# Designing a minibinder for a DUF4240 protein

The target is a DUF4240 domain-containing protein from Eubacteriales, possibly one domain of a longer chain. Its site spans helices and loops, mixing acidic side chains with aromatic ones.

Target sequence: MNDNKFWELIDDSKRKSKGDPEKQIEFLVSNIAELPEQEIYEFDKIFYKYYVASYTSELWAAAYIINGGCSDDGFDYFRGWLISQGKEVYENALKEPESLAEVISEDEAGNIDFEDILYVSFDAYKLKTGKDDFYDKVQRTECPEIELTWSENEEVLEEMFPKLVKKFWQ

Starting binder, 85 residues: RFRFSAGFNREHRFERLLEYLSEEEADRLFDYLEEEVYPRDERLYHRVRRYMYYLFEGELDRREFLLRLADEFDDEFGEYLRSLA

Folding the sequences together gives this model.
């Protein structure tokens, strides 16, 4: 398992599910469960690497604008959603969060979260082995603490992300 | 969906819990969640945080909150929480 195979699996899951989050989870769990156990651990480590890498002040501001507020819990699930959208969406958002204005519809705003994707490796391991000891095999590390470089002030957020504010703050 | 302000985080949750728990009780709960739950059961960790948000929003009272947490933990910490309720 490497980063390219990781993203191929994510991209395939998005394509096959046609935007249905339950079908995307079913696809991921079933396909990951067919991997050798070692590759399940490696998939999880790669997922967690991208999950931590997206823990940034700028993306939190974007999530706040898109969802109309965003606690750390909400940002956790927003980051899961971001990974679920595939490599291109993920990388573009890290480079420039305003790219998300092109991929999120106004109808989806307020609901950009995906908690269940955080658990696909555990669920696949459980499906394959029948065991609950997955977290004995993979080490979880806490995300580094970050300081927010922005405030809820509308002028600050509009200066930072004018496209996101224009599209999602109505 | 999310009713809390931007950047509502661990420190804010701790401060809100002090409206319901002593500092010692809140410290012990947070230590348990971070040291025992998160590294071993990520789904349970997120579920417990959700119960905290239910408490803060008034969907649960202190007793209901503690009993829900106690039911989630099949160990001596769960018994401790039940004793607080």
């Amino acid at each position: 398992m490497n980063d390219n195979k990781f993203w191929e699996l994510i991209d395939d899951s998005k394509r096959k599910s046609k935007g249905d989050p339950e079908k995307q989870i079913e696809f991921l769990v079933s396909n990951i469960a067919e991997l050798p156990e070692q590759e399940i651990y490696e998939f999880d480590k790669i997922f967690y690497k991208y999950y931590v890498a997206s823990y940034t002040s700028e993306l939190w501001a974007a999530a706040y604008i898109i969802n109309g507020g965003c606690s750390d819990d909400g940002f956790d699930y927003f980051r899961g959603w971001l990974i679920s959208q595939g490599k291109e969406v993920y990388e573009n958002a890290l480079k420039e969060p305003e790219s998300l204005a092109e991929v999120i519809s106004e109808d989806e705003a307020g609901n950009i979260d995906f908690e269940d994707i955080l658990y696909v490796s555990f669920d696949a391991y459980k499906l394959k082995t029948g065991k609950d000891d997955f977290y004995d095999k993979v080490q979880r590390t806490e995300c580094p603490e970050i300081e927010l470089t922005w405030s809820e002030n509308e002028e600050v957020l509009e200066e930072m992300f004018p496209k996101l504010v224009k599209k999602f703050w109505q | 969906r999310f009713r809390f302000s931007a950047g509502f985080n661990r420190e804010h949750r701790f401060e809100r819990l002090l409206e319901y728990l002593s500092e010692e009780e809140a410290d012990r709960l947070f230590d348990y969640l971070e040291e025992e739950v998160y590294p071993r059961d990520e789904r349970l960790y997120h579920r417990v945080r959700r119960y905290m948000y239910y408490l803060f929003e008034g969907e649960l009272d202190r007793r209901e909150f503690l009993l829900r947490l106690a039911d989630e933990f099949d160990d001596e910490f769960g018994e401790y929480l039940r004793s607080l309720a």

All structures and binding outcomes here are computational predictions, not assay results. Each design is made from, and compared with, the best so far, called the template. Substitutions are always in the binder.

## Design 1

Suppose S5->A, L29->I and L67->E are introduced. What happens to binding?

Result: It is predicted to improve, and this design becomes the template. Loop residue S5 grazes the target's Y64, C70, S71 and E152, while alanine grazes only E152. Helical positions 29 and 67 make no lasting target contact. The binder's R10 gains a backbone hydrogen bond to target D72, and its Y53 now rests against target S71. These may help, but no single substitution can be credited.

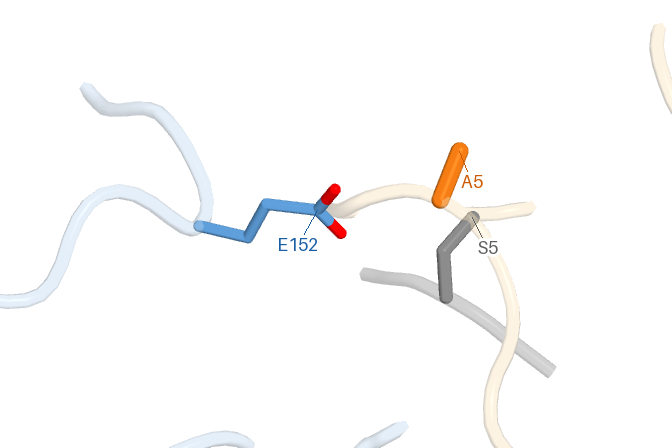
S5->A beside target E152, with the old side chain gray, the new one orange and target residues blue. The close-ups each come from a single predicted structure, whose polar contacts are dashed; the text counts only contacts that most of the models share.

## Design 2

Is binding diminished in the F4->L, A6->G, R43->Q variant?

Result: Yes, predicted binding is greatly diminished, and no reliable pose emerges. In the template, loop residue A6 sits against target W150 and E152, F4 only brushes the site, and R43 in helix 3 forms a salt bridge with target D123. Glycine removes a packing methyl group and glutamine removes a charge; either could matter.

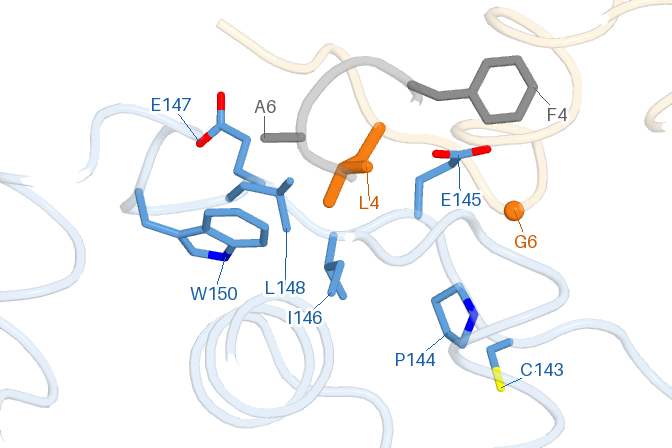
A6->G and F4->L, laid onto the template's pose, near target E145, L148 and W150.

## Design 3

Are G7->D, Y45->F and Y53->Q likely to harm binding?

Result: Yes, likely very harmful. Y53 in helix 3 lies against target S71 and D73 and hydrogen-bonds to D72; glutamine keeps none of this. The slight contacts at positions 7 and 45 also vanish. The pose shifts, and binder A6 and F8 lose contacts, perhaps partly because D7 brings negative charge to an acidic site.

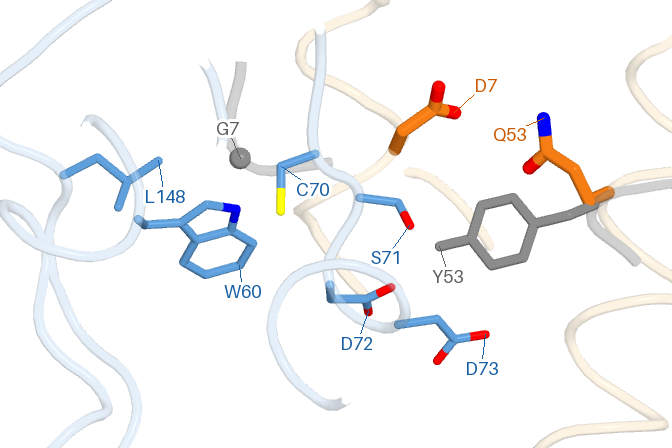
Y53->Q and G7->D with target W60, S71, D72 and D73.

## Design 4

Suppose Y38->H and D75->N are introduced. How does binding respond?

Result: It is expected to improve, and this becomes the template, retaining design 1's substitutions. Y38 in helix 2 leans on target R140 and E142, whereas histidine makes no lasting contact. Loop position 75 has none before or after, and binder R10 loses its hydrogen bond to target D72. The contacts do not explain the gain, though less negative charge might suit an acidic target.

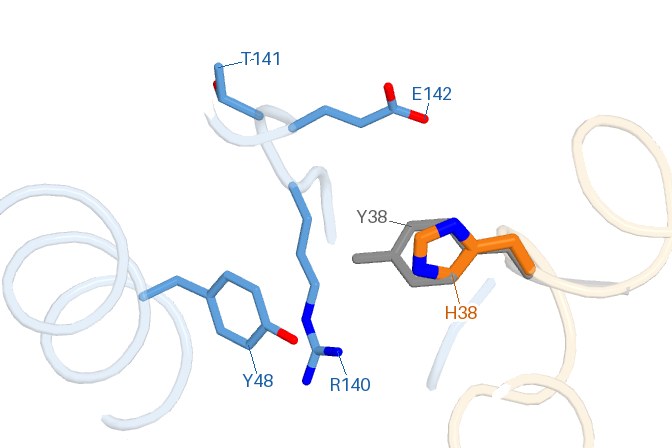
Y38->H near target Y48, R140 and E142.

## Design 5

Is binding diminished in the R13->Q, Y53->Q variant?

Result: Yes, sharply so in the prediction. R13 in helix 1 loses its salt bridge to target D72, and position 53 loses its hold on S71, D72 and D73. The pose shifts, also parting binder F8 from target S71 and D72. The side chains converging on D72 plausibly help keep the binder's loop in place.

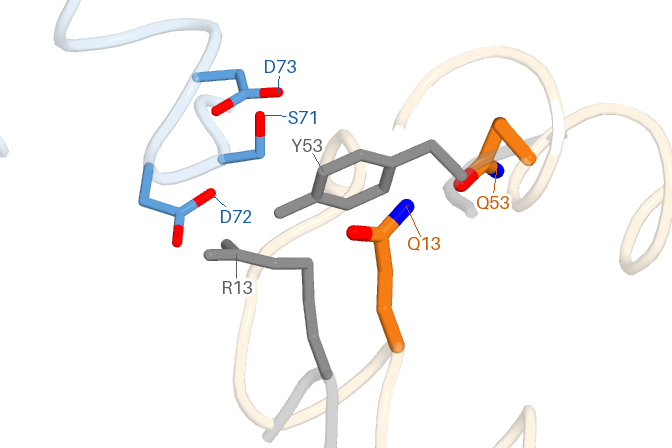
Y53->Q and R13->Q with target S71, D72 and D73.

## Design 6

Are F4->Y, E42->S and R49->F likely to harm binding?

Result: Yes, likely harmful. In helix 3, E42 pairs with target R140 and hydrogen-bonds to Y48, while R49 pairs with target D72 and D76. Their uncharged replacements cannot form salt bridges. The binder adopts a different pose, with S42 against target E106, F49 against target G110, and Y4 making no lasting contact.

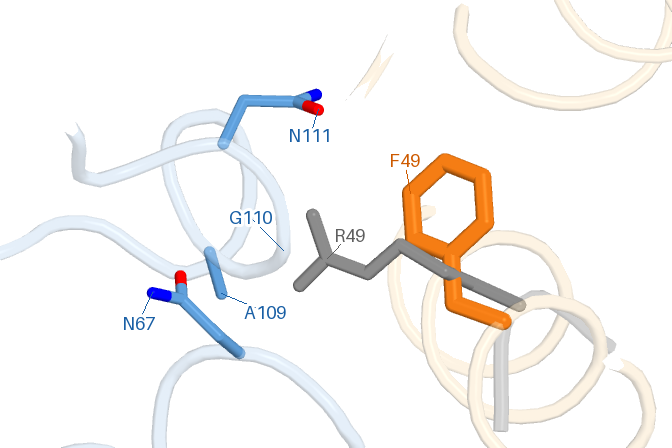
R49->F, with the old binder laid onto the new pose, near target N67, G110 and N111.

## Design 7

Suppose R3->M, F4->Y and R43->F are introduced. What happens to binding?

Result: It probably weakens greatly, and the pose cannot be placed reliably. Loop residues R3 and F4 have little or no target contact in the template, which makes R43 the likelier cause. Phenylalanine could still lie against target Y119, but it cannot pair with D123.

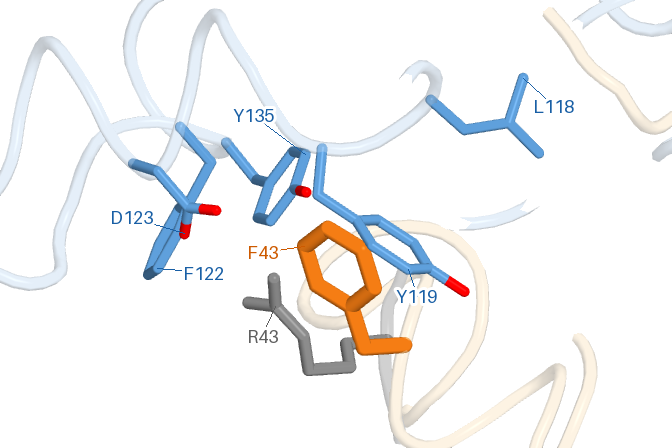
R43->F, laid onto the template's pose, near target Y119, F122 and D123.

## Design 8

Is binding diminished in the E42->K, R43->S, R49->Q variant?

Result: Yes, computed binding falls steeply, with no dependable pose. Lysine would face target R140 with a like charge, while serine and glutamine give up the salt bridges to target D123, D72 and D76. Helix 3 presumably no longer complements the site's charges.

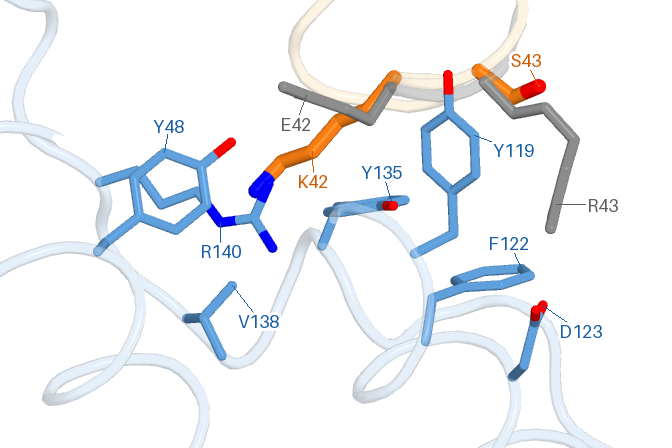
E42->K and R43->S, laid onto the template's pose, near target Y119, D123 and R140.

## Design 9

Are A5->S, Y45->F and Y53->G likely to harm binding?

Result: Yes, likely severely. Positions 5 and 45 offer little contact to lose. Glycine strips away the ring and hydroxyl that engage target S71, D72 and D73, and may also loosen helix 3. The pose shifts, and binder H46 leaves target D76, although R13 and E42 gain polar contacts.

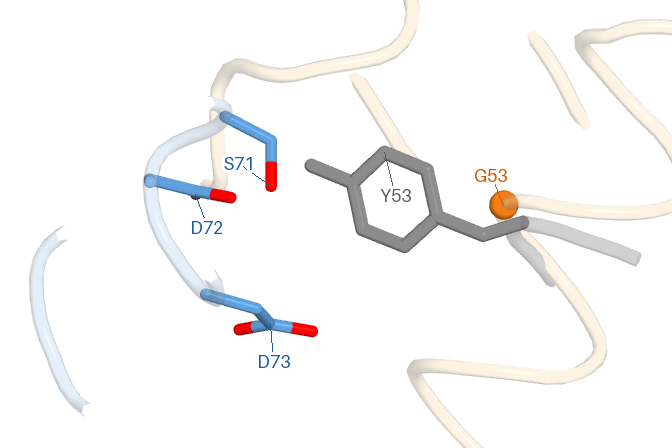
Y53->G with target S71, D72 and D73.

## Design 10

Suppose E42->S and R43->Y are introduced. How does binding respond?

Result: It is predicted to weaken greatly, leaving no trustworthy pose. Both new side chains can hydrogen-bond, but neither is charged. Hydroxyl groups appear to be poor replacements for this pair's salt bridges to target R140 and D123.

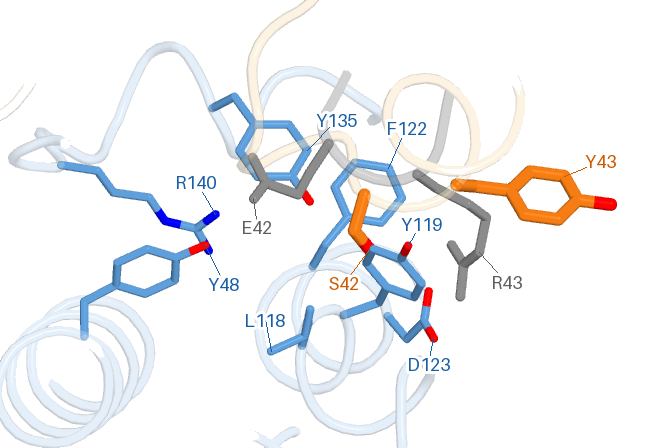
E42->S and R43->Y, laid onto the template's pose, near target Y48, D123 and R140.

## Design 11

Is binding diminished in the G7->Y, P39->E, E42->K variant?

Result: Yes, modelled binding is far weaker and the pose is unresolved. Lysine again reverses the charge facing target R140. Tyrosine may also crowd the loop where G7 skims target W60, C70 and L148. P39 in helix 2 has only a faint contact with target Y135 to lose.

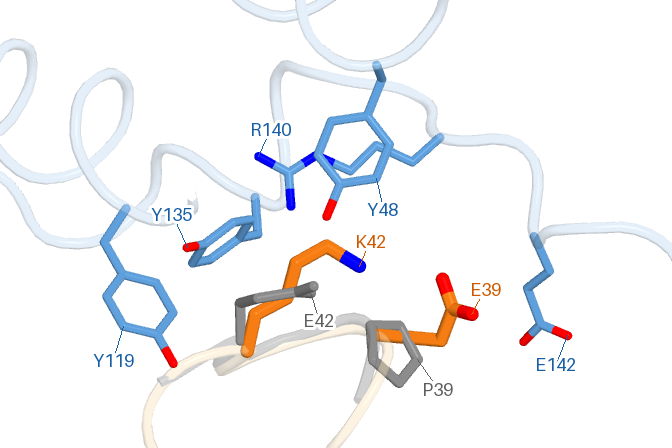
E42->K and P39->E, laid onto the template's pose, near target Y135, R140 and E142.

## Design 12

Are F8->I, E11->Q and Y53->V likely to harm binding?

Result: Yes, likely very harmful. I8 preserves the packing on target S71 and the backbone hydrogen bond with D72, and Q11 removes a like charge near target E145. Binder R10, R13 and R49 even gain salt bridges. Suspicion therefore falls on V53, which lacks tyrosine's reach and hydroxyl and only grazes target D73.

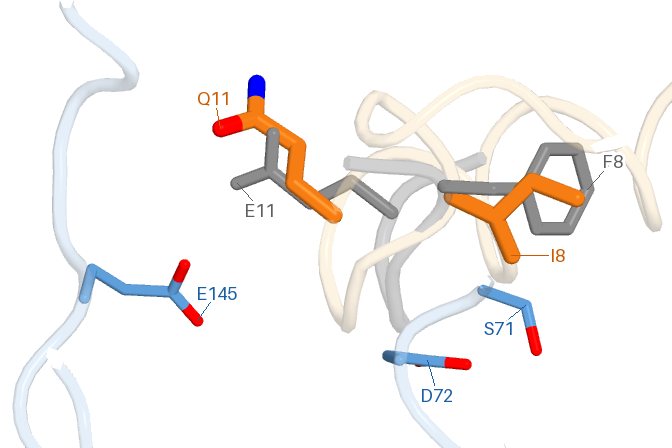
F8->I and E11->Q with target S71, D72 and E145.

## Design 13

Suppose F4->T, G7->D and E42->T are introduced. What happens to binding?

Result: It probably weakens a great deal. T42 still nestles against target Y119 and Y135, but trades the R140 salt bridge for a hydrogen bond and loses Y48. The pose shifts: T4 meets target E145, D7 holds nothing, and the binder loses its A6 contact with target W150 and its F8 hydrogen bond with target D72. New contacts from binder F2 and R3 apparently cannot compensate.

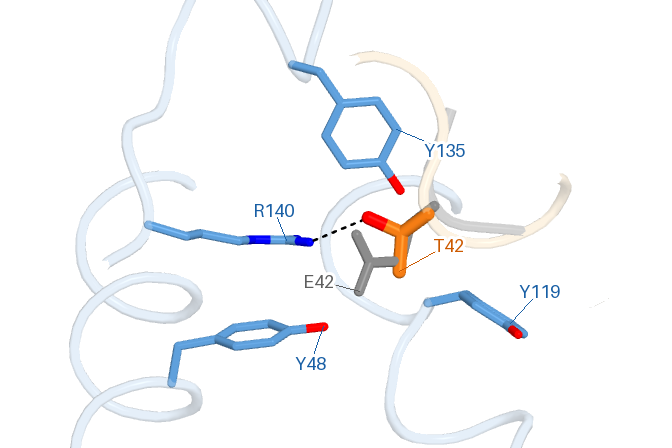
E42->T with target Y48, Y119, Y135 and R140.

## Design 14

Is binding diminished in the E42->Y, R49->M variant?

Result: Yes, a large loss is predicted, with no convincing pose. Tyrosine is bulky and uncharged where glutamate fits among the target's tyrosines and R140. Methionine has much of arginine's length but no charge for target D72 and D76, suggesting that packing alone is not enough.

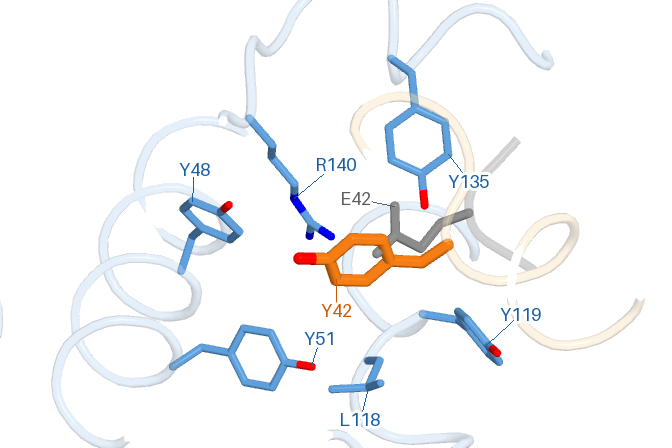
E42->Y near target Y48, Y119, Y135 and R140.

## Design 15

Are F8->H and E42->P likely to harm binding?

Result: Yes, likely highly harmful. H8 leaves target S71 and D72 for E145. P42 keeps only the contact with target Y135, losing Y48, Y119 and R140. Both the loop and helix 3 thus give up polar contacts, which may explain the drop.

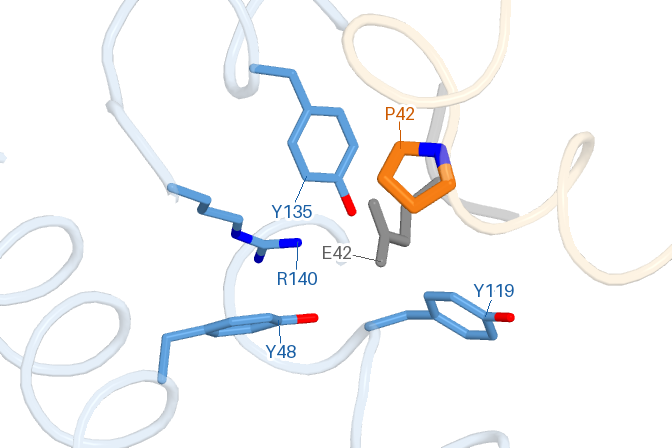
E42->P with target Y48, Y119, Y135 and R140.

## Design 16

Suppose R43->L and Y53->W are introduced. How does binding respond?

Result: It is expected to weaken greatly, and no reliable pose is found. Leucine cannot form a salt bridge with target D123. Tryptophan remains aromatic, but it is larger and lacks tyrosine's hydroxyl, so it may fit poorly beside target D72.

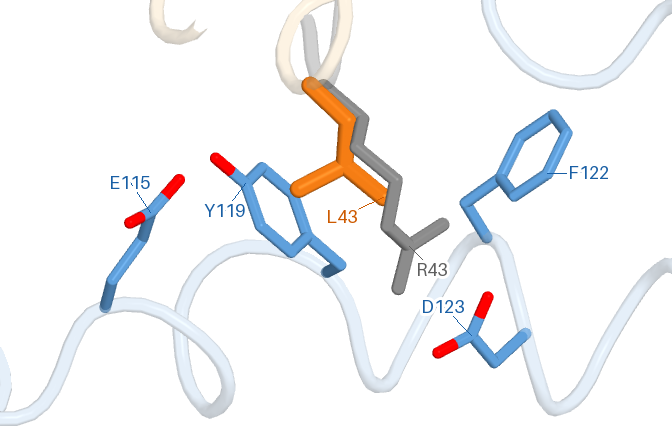
R43->L, laid onto the template's pose, near target E115, Y119 and D123.

## The best design

Design 4 is the best overall, carrying S5->A, L29->I, Y38->H, L67->E and D75->N. It is predicted to bind far better than the starting binder, with a confidently modelled interface.

Final sequence: RFRFAAGFNREHRFERLLEYLSEEEADRIFDYLEEEVHPRDERLYHRVRRYMYYLFEGELDRREFLERLADEFDNEFGEYLRSLA

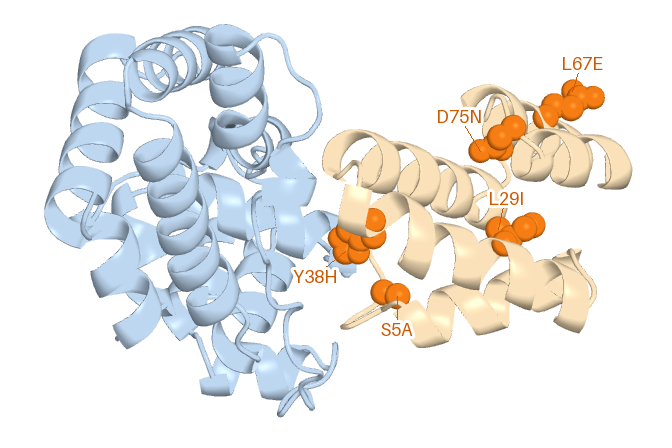
The final complex, with the target pale blue, the binder pale orange and side chains that differ from the start as orange spheres.

## What this target wants

The predictions favor a helix 3 that matches the site's charges. Position 42 suits glutamate, reaching target R140 and Y48 while resting on Y119 and Y135. Positions 43 and 49 suit arginine, for target D123 and for D72 and D76 respectively. Position 53 suits tyrosine, against target S71, D72 and D73. Binder H46 contacts target D76, Y77 and Y119, and R50 pairs with target E115, though neither is varied here.

Nearer the binder's N-terminus, the predictions favor R13 paired with target D72, a small A6 against target W150 and E152, glycine at 7, and a hydrophobic residue at 8 whose backbone bonds to target D72.

They disfavor removing or reversing the charges at 42, 43 and 49, or replacing Y53. Because substitutions always come in groups, each position's role is an inference. The predicted gains come from changes at the edge of the interface or away from it, with its core left intact.